Swaps in a nanobody against diaminopimelate epimerase

The target was diaminopimelate epimerase from Bacillaceae: MPQILFKVQQVNRLENHHIPDTYEATVEVEIINRESGELMKQGTLPVQFNEHGSFPSISHIQQFVSDKKMQTKLLFDIRRYVRKLRPYLQPDEQ

The starting binder was a nanobody, numbered sequentially rather than by an antibody scheme: QVQLVESGGGSVQAGGSLRLSCAASGSTVSSLAMAWFRQAPGKGREGVAVIDWSTSYADAVKGRFTISQDNAKNTLYLQMNSLKPEDTAMYYCAATDTYPGYGFRGYPEFYGYWGQGTQVTVSS

Modelled complex:
Amino acid sequence: MPQILFKVQQVNRLENHHIPDTYEATVEVEIINRESGELMKQGTLPVQFNEHGSFPSISHIQQFVSDKKMQTKLLFDIRRYVRKLRPYLQPDEQ
Amino acid sequence: QVQLVESGGGSVQAGGSLRLSCAASGSTVSSLAMAWFRQAPGKGREGVAVIDWSTSYADAVKGRFTISQDNAKNTLYLQMNSLKPEDTAMYYCAATDTYPGYGFRGYPEFYGYWGQGTQVTVSS
Repeated sequence: MPQILFKVQQVNRLENHHIPDTYEATVEVEIINRESGELMKQGTLPVQFNEHGSFPSISHIQQFVSDKKMQTKLLFDIRRYVRKLRPYLQPDEQ
Repeated sequence: QVQLVESGGGSVQAGGSLRLSCAASGSTVSSLAMAWFRQAPGKGREGVAVIDWSTSYADAVKGRFTISQDNAKNTLYLQMNSLKPEDTAMYYCAATDTYPGYGFRGYPEFYGYWGQGTQVTVSS
């Protein structure tokens, strides 16, 4: 039942990644109780992406929330979020 | 640094069984997407079985091979039954710390960590 909100904070190109032209989005994640509006959890999660799709980090999701149902929801929600945003994401010019 | 060490290979007659093991260190198997690949002489590496949030198998091994994990031993397994001579290959354990999705489960270039391989030879 909780609401999960996402915001891309940063996009970096990954150098020497085993898949060429791969980027990493640093995504701010907020988990909010729907009934009270209370912020239950906040942090950032990395999501890699390229022309083939979006690829969330398994271990970072596991560290972020301990409940397995929430881990599964978060995995697929953040993957979908970044996958749909890929055409609009530009790497930070650093 | 994830390290992967395969074992359990060997020679067996057609119709026999083997169980391959892949001991992981540097990360837990439950926090990785893991796969078995194989390479026959003169051929490229091909995907055999993948375990991430679910399992999938190459068509050639469906119904005969089973991928599984033992979290207590931090080990990945491949149970190979009804072996055929065409299963002869070097078998590799591979892992990555991202969720690969459908399109890349069987592609070796998606995986960043690799074991040294273990040889499986199936004779007629």

All structures and binding effects described here were computed, and none was measured.

Step 1 changed the binder's serine 30 to leucine, tryptophan 53 to isoleucine and glutamate 109 to glutamine. As I read the prediction, this was a large loss for binding. In CDR2, Trp53 had rested against the target's helical residues Ile58, Thr72 and Leu75 and hydrogen-bonded to Thr72. The binder's Ser30 had bonded to target Gln62 through its backbone, while its Glu109 was peripheral. Isoleucine lacks both the broad ring and the NH of tryptophan, a plausible cost, but the variant could not be placed reliably and no swap was isolated.

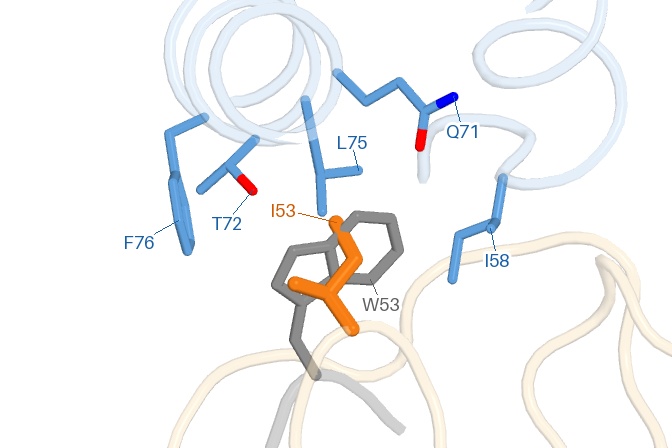
Tryptophan 53 to isoleucine, with the old side chain gray, the new one orange, and target residues including Ile58, Thr72 and Leu75 blue. Throughout, dashed lines are the polar contacts of just the one model drawn; the text follows the consensus of the predictions, so the two can differ.

Step 2 changed threonine 98 to aspartate, tyrosine 99 to histidine and glycine 112 to serine, all in CDR3. The prediction marked the set as affinity-reducing. The binder's Thr98 had lain against target Gln48, Phe55 and Pro56, and its Tyr99 against target Leu75, Phe76 and Arg79. No dependable arrangement emerged afterward. A charge and a smaller, more polar ring may have suited these largely nonpolar surfaces poorly.

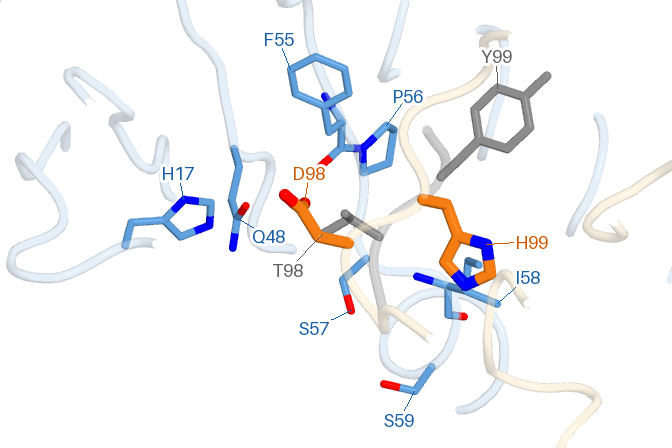
Tyrosine 99 to histidine and threonine 98 to aspartate, overlaid on the earlier pose near target Gln48, Phe55, Pro56 and Ile58.

Step 3 changed phenylalanine 104 to isoleucine and tyrosine 111 to leucine. The computed effect on binding, judged against the best design so far, was neutral, and neither swap was kept. Ile104 gave up the phenylalanine's contact with target His52, while Leu111 grazed target His18 as the tyrosine had. The binder's Ser31 traded packing against target Ser59 for a hydrogen bond to Gln62, which may have offset the loss.

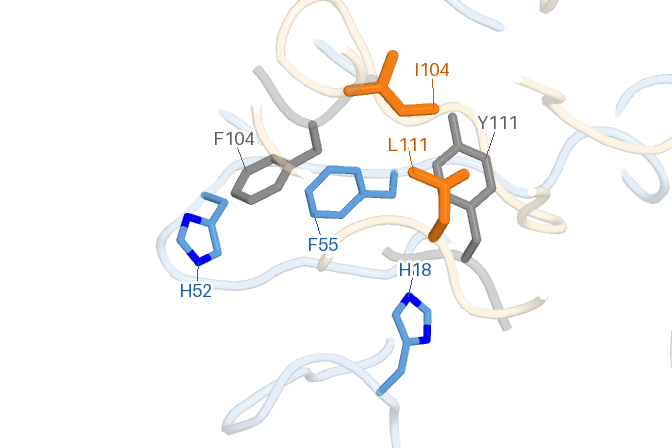
Phenylalanine 104 to isoleucine and tyrosine 111 to leucine, with target His18, His52 and Phe55.

Step 4 changed serine 31 to isoleucine and glycine 101 to isoleucine. The thing to know about this pair is that it greatly weakened the modelled interaction. Ser31 had sat against target Ser59, and Gly101 had just reached target Arg79. A branched side chain could have crowded the first site or restricted the loop at the second, though there was no trustworthy complex in which to check.

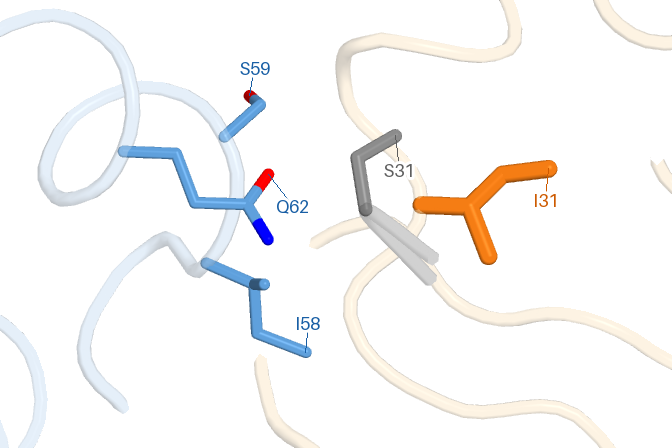
Serine 31 to isoleucine, overlaid on the earlier pose beside target Ile58, Ser59 and Gln62.

Step 5 changed serine 31 to threonine and threonine 98 to serine. My guess from the prediction was that these swaps weakened binding severely. One added a methyl group beside target Ser59, and the other removed one from the residue lying on target Gln48, Phe55 and Pro56. The binder's placement became uncertain, so crowding at 31 and lost packing at 98 both remained possible causes.

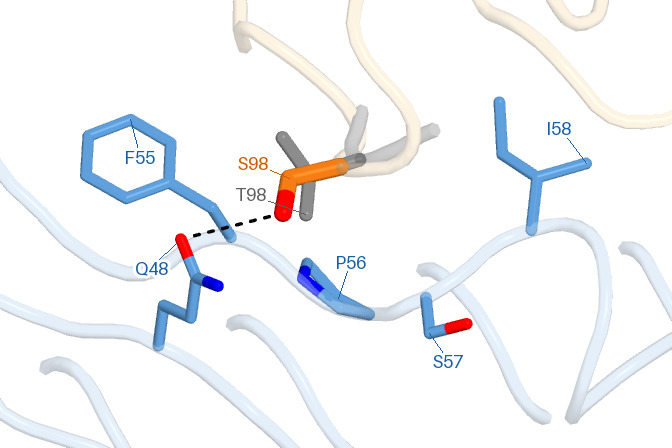
Threonine 98 to serine, with target Gln48, Phe55 and Pro56.

Step 6 changed only tyrosine 111 to arginine. The way I saw it, this was a large predicted loss for binding. Tyr111 had merely brushed target His18, yet the variant had no convincing position on the target. That slight contact did not explain the result. Since leucine had been tolerated here in step 3, the trouble may have been arginine's charge or length.

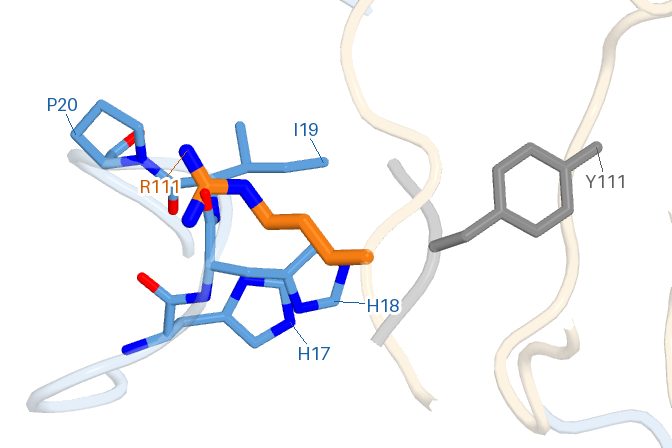
Tyrosine 111 to arginine, overlaid on the earlier pose near target His17, His18 and Ile19.

Step 7, still working from the starting sequence, changed threonine 98 to asparagine and tyrosine 102 to proline. The pair was computed to be strongly affinity-enhancing and gave the best design so far. Asn98 kept the packing against target Gln48 and Phe55, though not Pro56, and added hydrogen bonds to Gln48 and the Phe55 backbone. An amide can both donate and accept such bonds, which suits an exposed strand. The binder's Pro102 lightly met target Arg79, where the tyrosine had made no lasting contact, and its Tyr99 gained contact with target Ile58. The new bonds, a loop stiffened by proline, or both could have been responsible.

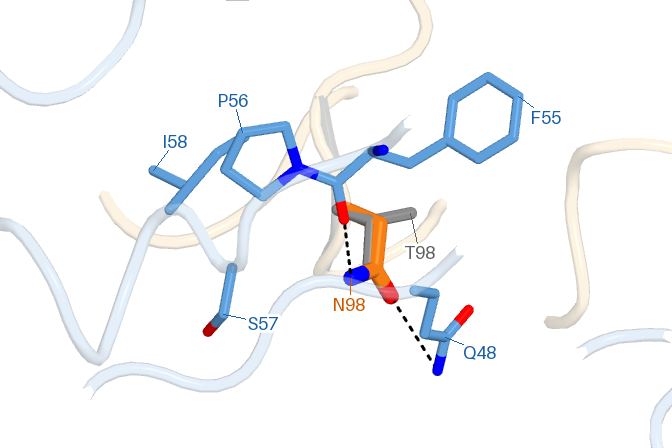
Threonine 98 to asparagine, with target Gln48, Phe55 and Pro56.

Step 8 changed aspartate 97 to tyrosine and tyrosine 111 to arginine. Against the best design so far, the predicted effect was a large reduction in binding. Asp97 had hydrogen-bonded to target Ser57 and Ser59 and paired its backbone with that of Ile58. A bulky ring might fit that polar spot badly, but the variant's pose was unresolved, and Arg111 had already been damaging by itself.

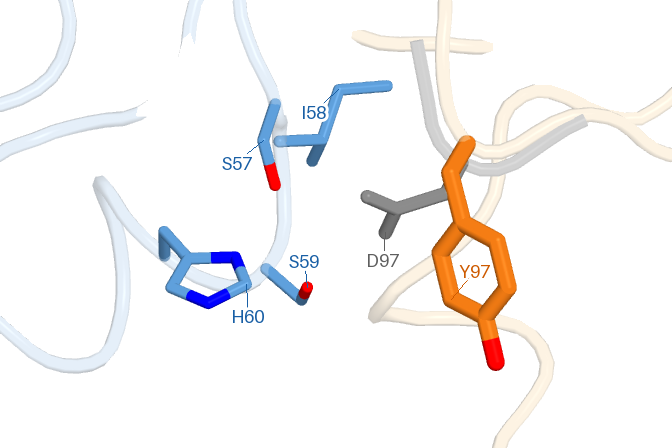
Aspartate 97 to tyrosine, overlaid on the earlier pose beside target Ser57, Ile58 and Ser59.

Step 9 changed phenylalanine 104 to leucine. The main point was that this swap strengthened the predicted interaction, and it was carried forward. Leu104 nestled against target His52 and Phe55, as the phenylalanine had by this stage, while the binder's Phe110 lost a backbone hydrogen bond to target His18. The contacts alone did not account for the gain. Leucine's shape may simply have fitted better than the flat ring or the isoleucine of step 3, which branches nearer the backbone.

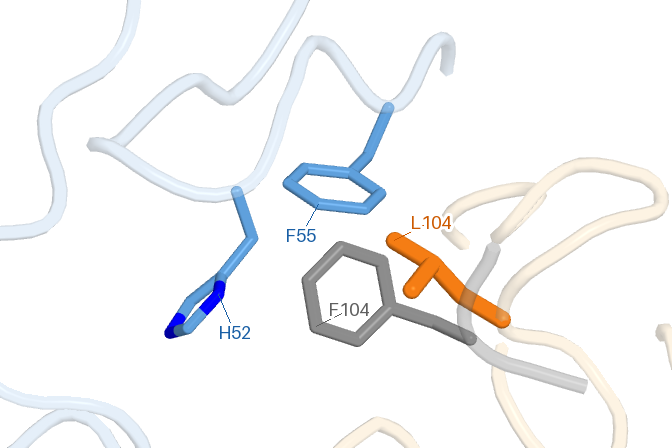
Phenylalanine 104 to leucine, with target His52 and Phe55.

Step 10 changed leucine 32 to arginine and glycine 112 to asparagine. My expectation from the modelling was much weaker binding. Both positions stayed at the fringe, Arg32 near target Ile58 and Ser59 and Asn112 near target His18, but the binder's Ser31 lost its hydrogen bond to target Gln62. The long, charged arginine may have disturbed CDR1, or CDR3 may have needed glycine's flexibility.

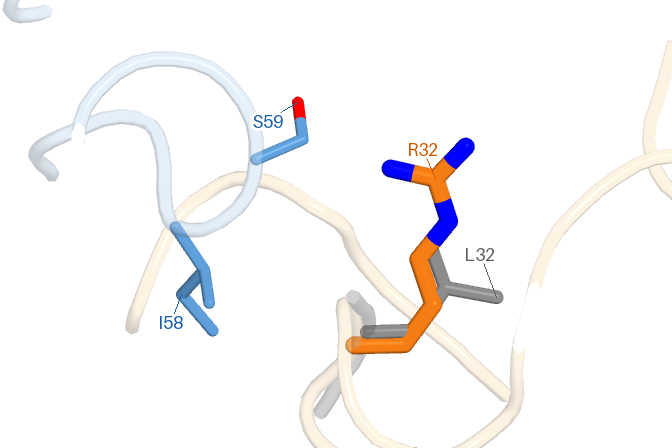
Leucine 32 to arginine, with target Ile58 and Ser59.

Step 11 changed threonine 96 to aspartate. As I read it, the computed result was a large loss for binding. The residue's faint contact moved from target Ile58 to His18, and the binder shifted on the target. Its neighbor Asp97 lost its packing and hydrogen bond with target Ser57, along with a bond to the Ser59 backbone. Adjacent negative charges may have unsettled this version of the loop.

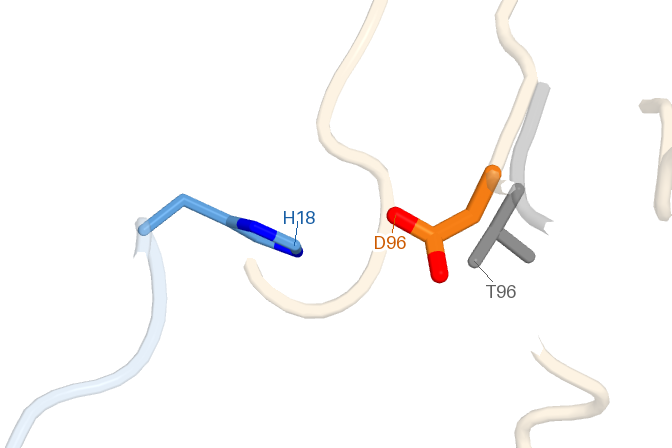
Threonine 96 to aspartate, with target His18.

Step 12 changed serine 30 to threonine and tyrosine 99 to arginine. The prediction classed the pair as strongly affinity-reducing. Tyr99 had paired its backbone with target Pro56 and laid its ring among Ile58, Leu75, Phe76 and Arg79, while Ser30 had made its backbone bond to target Gln62. Arginine would bring a positive charge into a mostly hydrophobic site that already held one. That seemed the likelier cause, although no reliable pose was found and Thr30 was not tested separately.

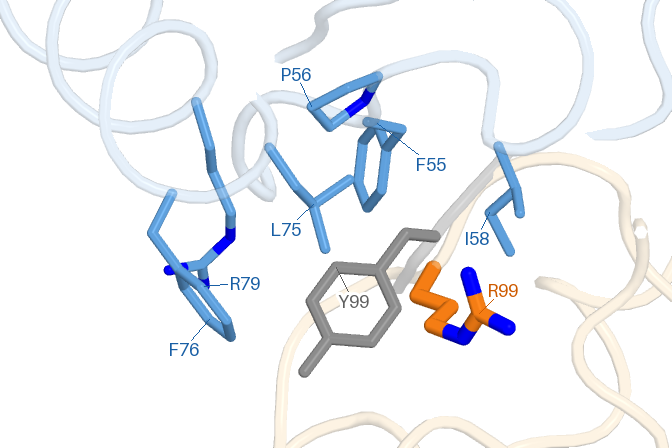
Tyrosine 99 to arginine, overlaid on the earlier pose among target Ile58, Leu75, Phe76 and Arg79.

Step 13 changed tryptophan 53 to phenylalanine and phenylalanine 110 to tyrosine. Their effect on modelled binding was neutral, and the best design so far stood. Phe53 held on to target Leu75 but lost Ile58 and Thr72, including the hydrogen bond. Tyr110 still covered target Ile19 and Phe55, though no longer His52. An aromatic ring at each site may have been enough, unless the swaps offset one another.

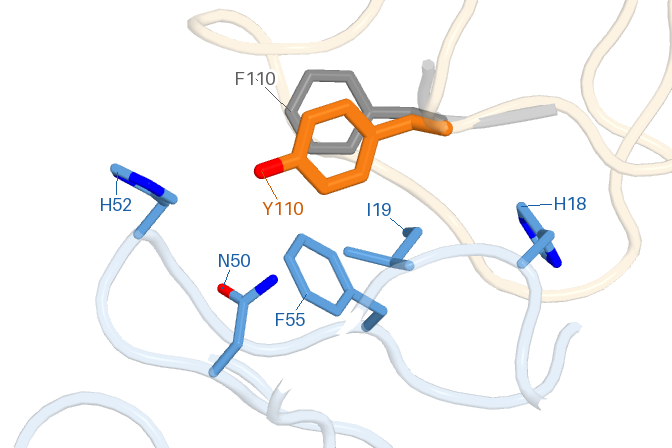
Phenylalanine 110 to tyrosine, with target Ile19, His52 and Phe55.

Step 14 changed proline 102 to leucine and glycine 112 to isoleucine. What mattered was that the pair sharply weakened the predicted interaction. Ile112 pressed more fully against target His18 than glycine had, but Leu102 lost proline's slight touch on target Arg79. The binder's Asp97 and Leu104 also stopped packing against target Ser57 and His52, respectively. A local contact may have been gained at the expense of the whole loop's shape.

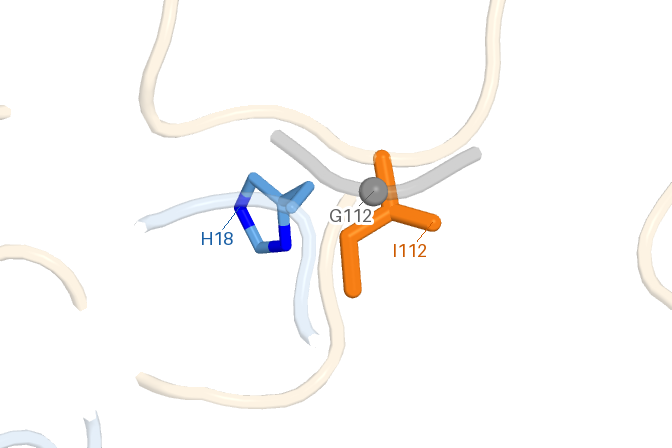
Glycine 112 to isoleucine, with target His18.

Step 15 changed tyrosine 99 to phenylalanine. My guess, going by the computation, was that binding stayed about the same, and the tyrosine was retained. Phe99 preserved the backbone bond to target Pro56 and the packing against Ile58, Leu75, Phe76 and Arg79. This isolated swap suggested that the ring and backbone did the work, with little help from the hydroxyl.

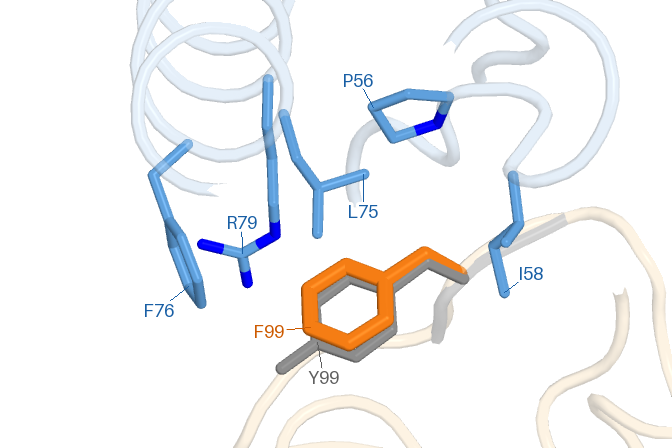
Tyrosine 99 to phenylalanine, with target Pro56, Ile58, Leu75, Phe76 and Arg79.

Step 16 changed threonine 96 to aspartate, glycine 103 to alanine and glycine 106 to tyrosine. I saw this as a predicted gain for binding, and all three swaps were kept. Asp96 again skimmed target His18, Ala103 came just within reach of target His52, and Tyr106 made no consistent contact. The binder's Asn98 and Tyr99 both gained packing against target Pro56, and Asn98 bonded to its backbone, although Ser31 and Asp97 lost their bonds to target Gln62 and Ser57. Asp96 alone had fared badly in step 11, so replacing one or both glycines apparently made the difference, perhaps by steadying the loop.

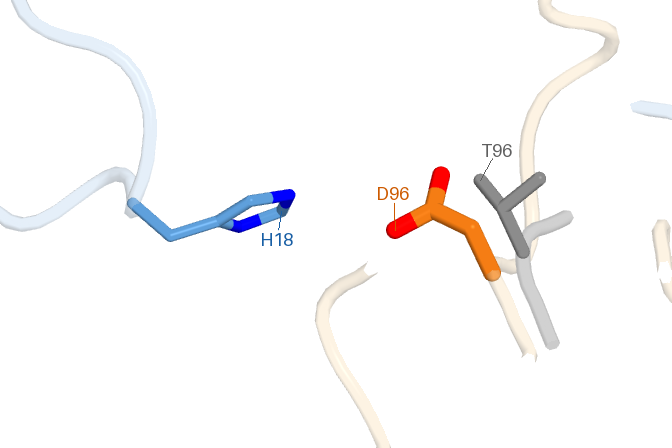
Threonine 96 to aspartate, shown beside target His18.

Step 17 changed aspartate 97 to glutamate, asparagine 98 to tryptophan and proline 102 to aspartate. The set was predicted to be affinity-neutral and was not adopted. Glu97 kept the backbone pairing with target Ile58, and Asp102 stayed at the edge of target Arg79. Trp98 spread beyond target Gln48, Phe55 and Pro56 onto Pro46, Val47 and Ser57, but gave up asparagine's bonds to the target backbone. Wider coverage may have been balanced by those lost bonds or by the other swaps.

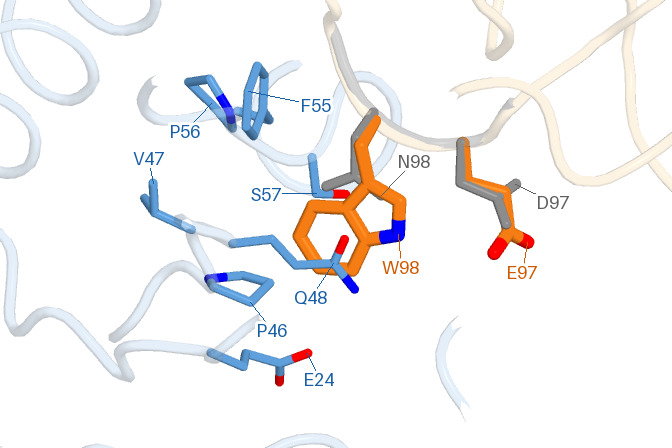
Asparagine 98 to tryptophan and aspartate 97 to glutamate, with target Pro46, Gln48, Phe55 and Pro56.

Step 18 changed asparagine 98 to phenylalanine and tyrosine 107 to arginine. The computed effect on binding, judged against the best design so far, was an improvement, and both swaps were carried forward. Phe98 lost the amide's hydrogen bonds but covered target Pro46 and Ser57 as well as Gln48, Phe55 and Pro56. A flat, nonpolar ring plausibly suited this patch of proline and aromatic side chains. Position 107 had no stable target contact before or after, though an indirect contribution could not be excluded.

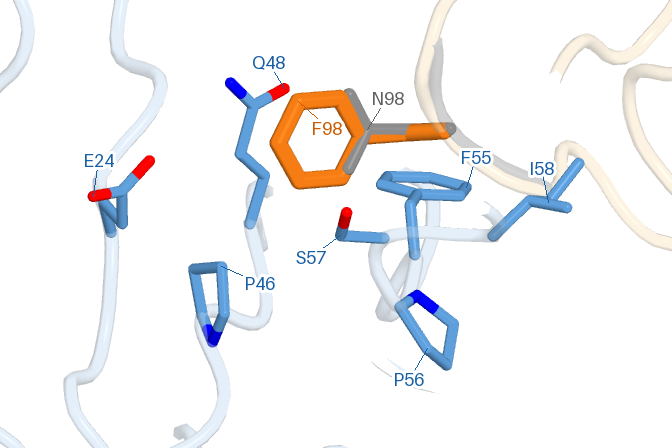
Asparagine 98 to phenylalanine, with target Pro46, Gln48, Phe55, Pro56 and Ser57.

Step 19 changed serine 30 to tyrosine and leucine 32 to serine. The thing to know is that these swaps weakened the modelled interaction, so they were dropped. Tyr30 kept the backbone bond to target Gln62, and Ser32, like the leucine, hardly reached target Ile58. Farther away, the binder's Phe110 lost the backbone bond to target His18 that it had by then regained. The local contacts offered no explanation, but Leu32 may have supported the loops from within.

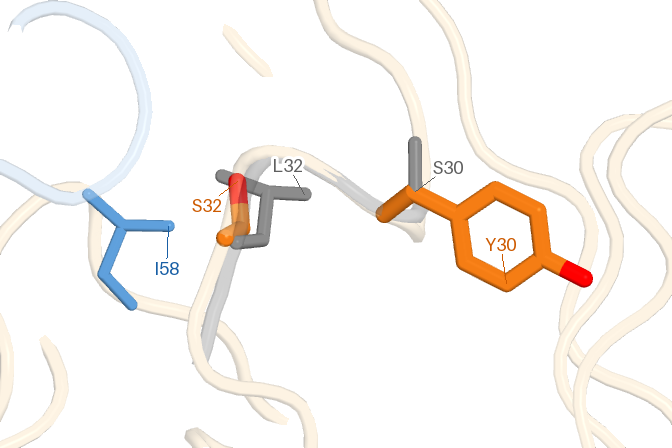
Serine 30 to tyrosine and leucine 32 to serine, with target Ile58.

The best design overall came from step 18. It differed from the start by Asp96, Phe98, Pro102, Ala103, Leu104, Tyr106 and Arg107, all in CDR3, and was predicted to bind far better, with a confidently modelled interface.

Its sequence was: QVQLVESGGGSVQAGGSLRLSCAASGSTVSSLAMAWFRQAPGKGREGVAVIDWSTSYADAVKGRFTISQDNAKNTLYLQMNSLKPEDTAMYYCAADDFYPGPALRYRPEFYGYWGQGTQVTVSS

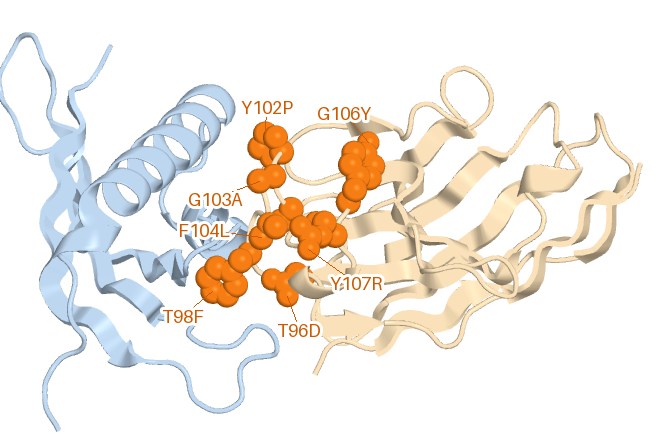
The final complex, with the target pale blue, the binder pale orange and the side chains that differ from the start as orange spheres.

The predictions favored a binder that combined backbone hydrogen bonds with well-fitted nonpolar side chains. At the center, binder positions 97 and 99 paired with the backbone of target Ile58 and Pro56. Position 99 suited tyrosine or phenylalanine against the target's helical patch of Ile58, Leu75, Phe76 and Arg79. Position 98 ended as phenylalanine over target Pro46, Gln48, Phe55 and Pro56, with asparagine and tryptophan also workable, each tried alongside other swaps. Around this core, the favored designs had an aromatic ring at 53 against target Leu75, leucine at 104 against target His52 and Phe55, and an aromatic ring at 110 against target Ile19 and Phe55. The binder's Ser30 and Ser31 met target Gln62 and Ser59.

The predictions disfavored arginine at binder position 111. Aspartate at 96 hydrogen-bonded to target His18 in the final complex, but was accepted only in the company of Ala103 and Tyr106. On the less certain evidence of combined swaps, they also argued against histidine or arginine at 99, aspartate or serine at 98, isoleucine at 53, larger residues at 30 and 31, and replacing Leu32 or Gly112. Several costly swaps lay where the binder scarcely met the target, which suggested that the residues shaping the loops needed as much care as those making the contacts.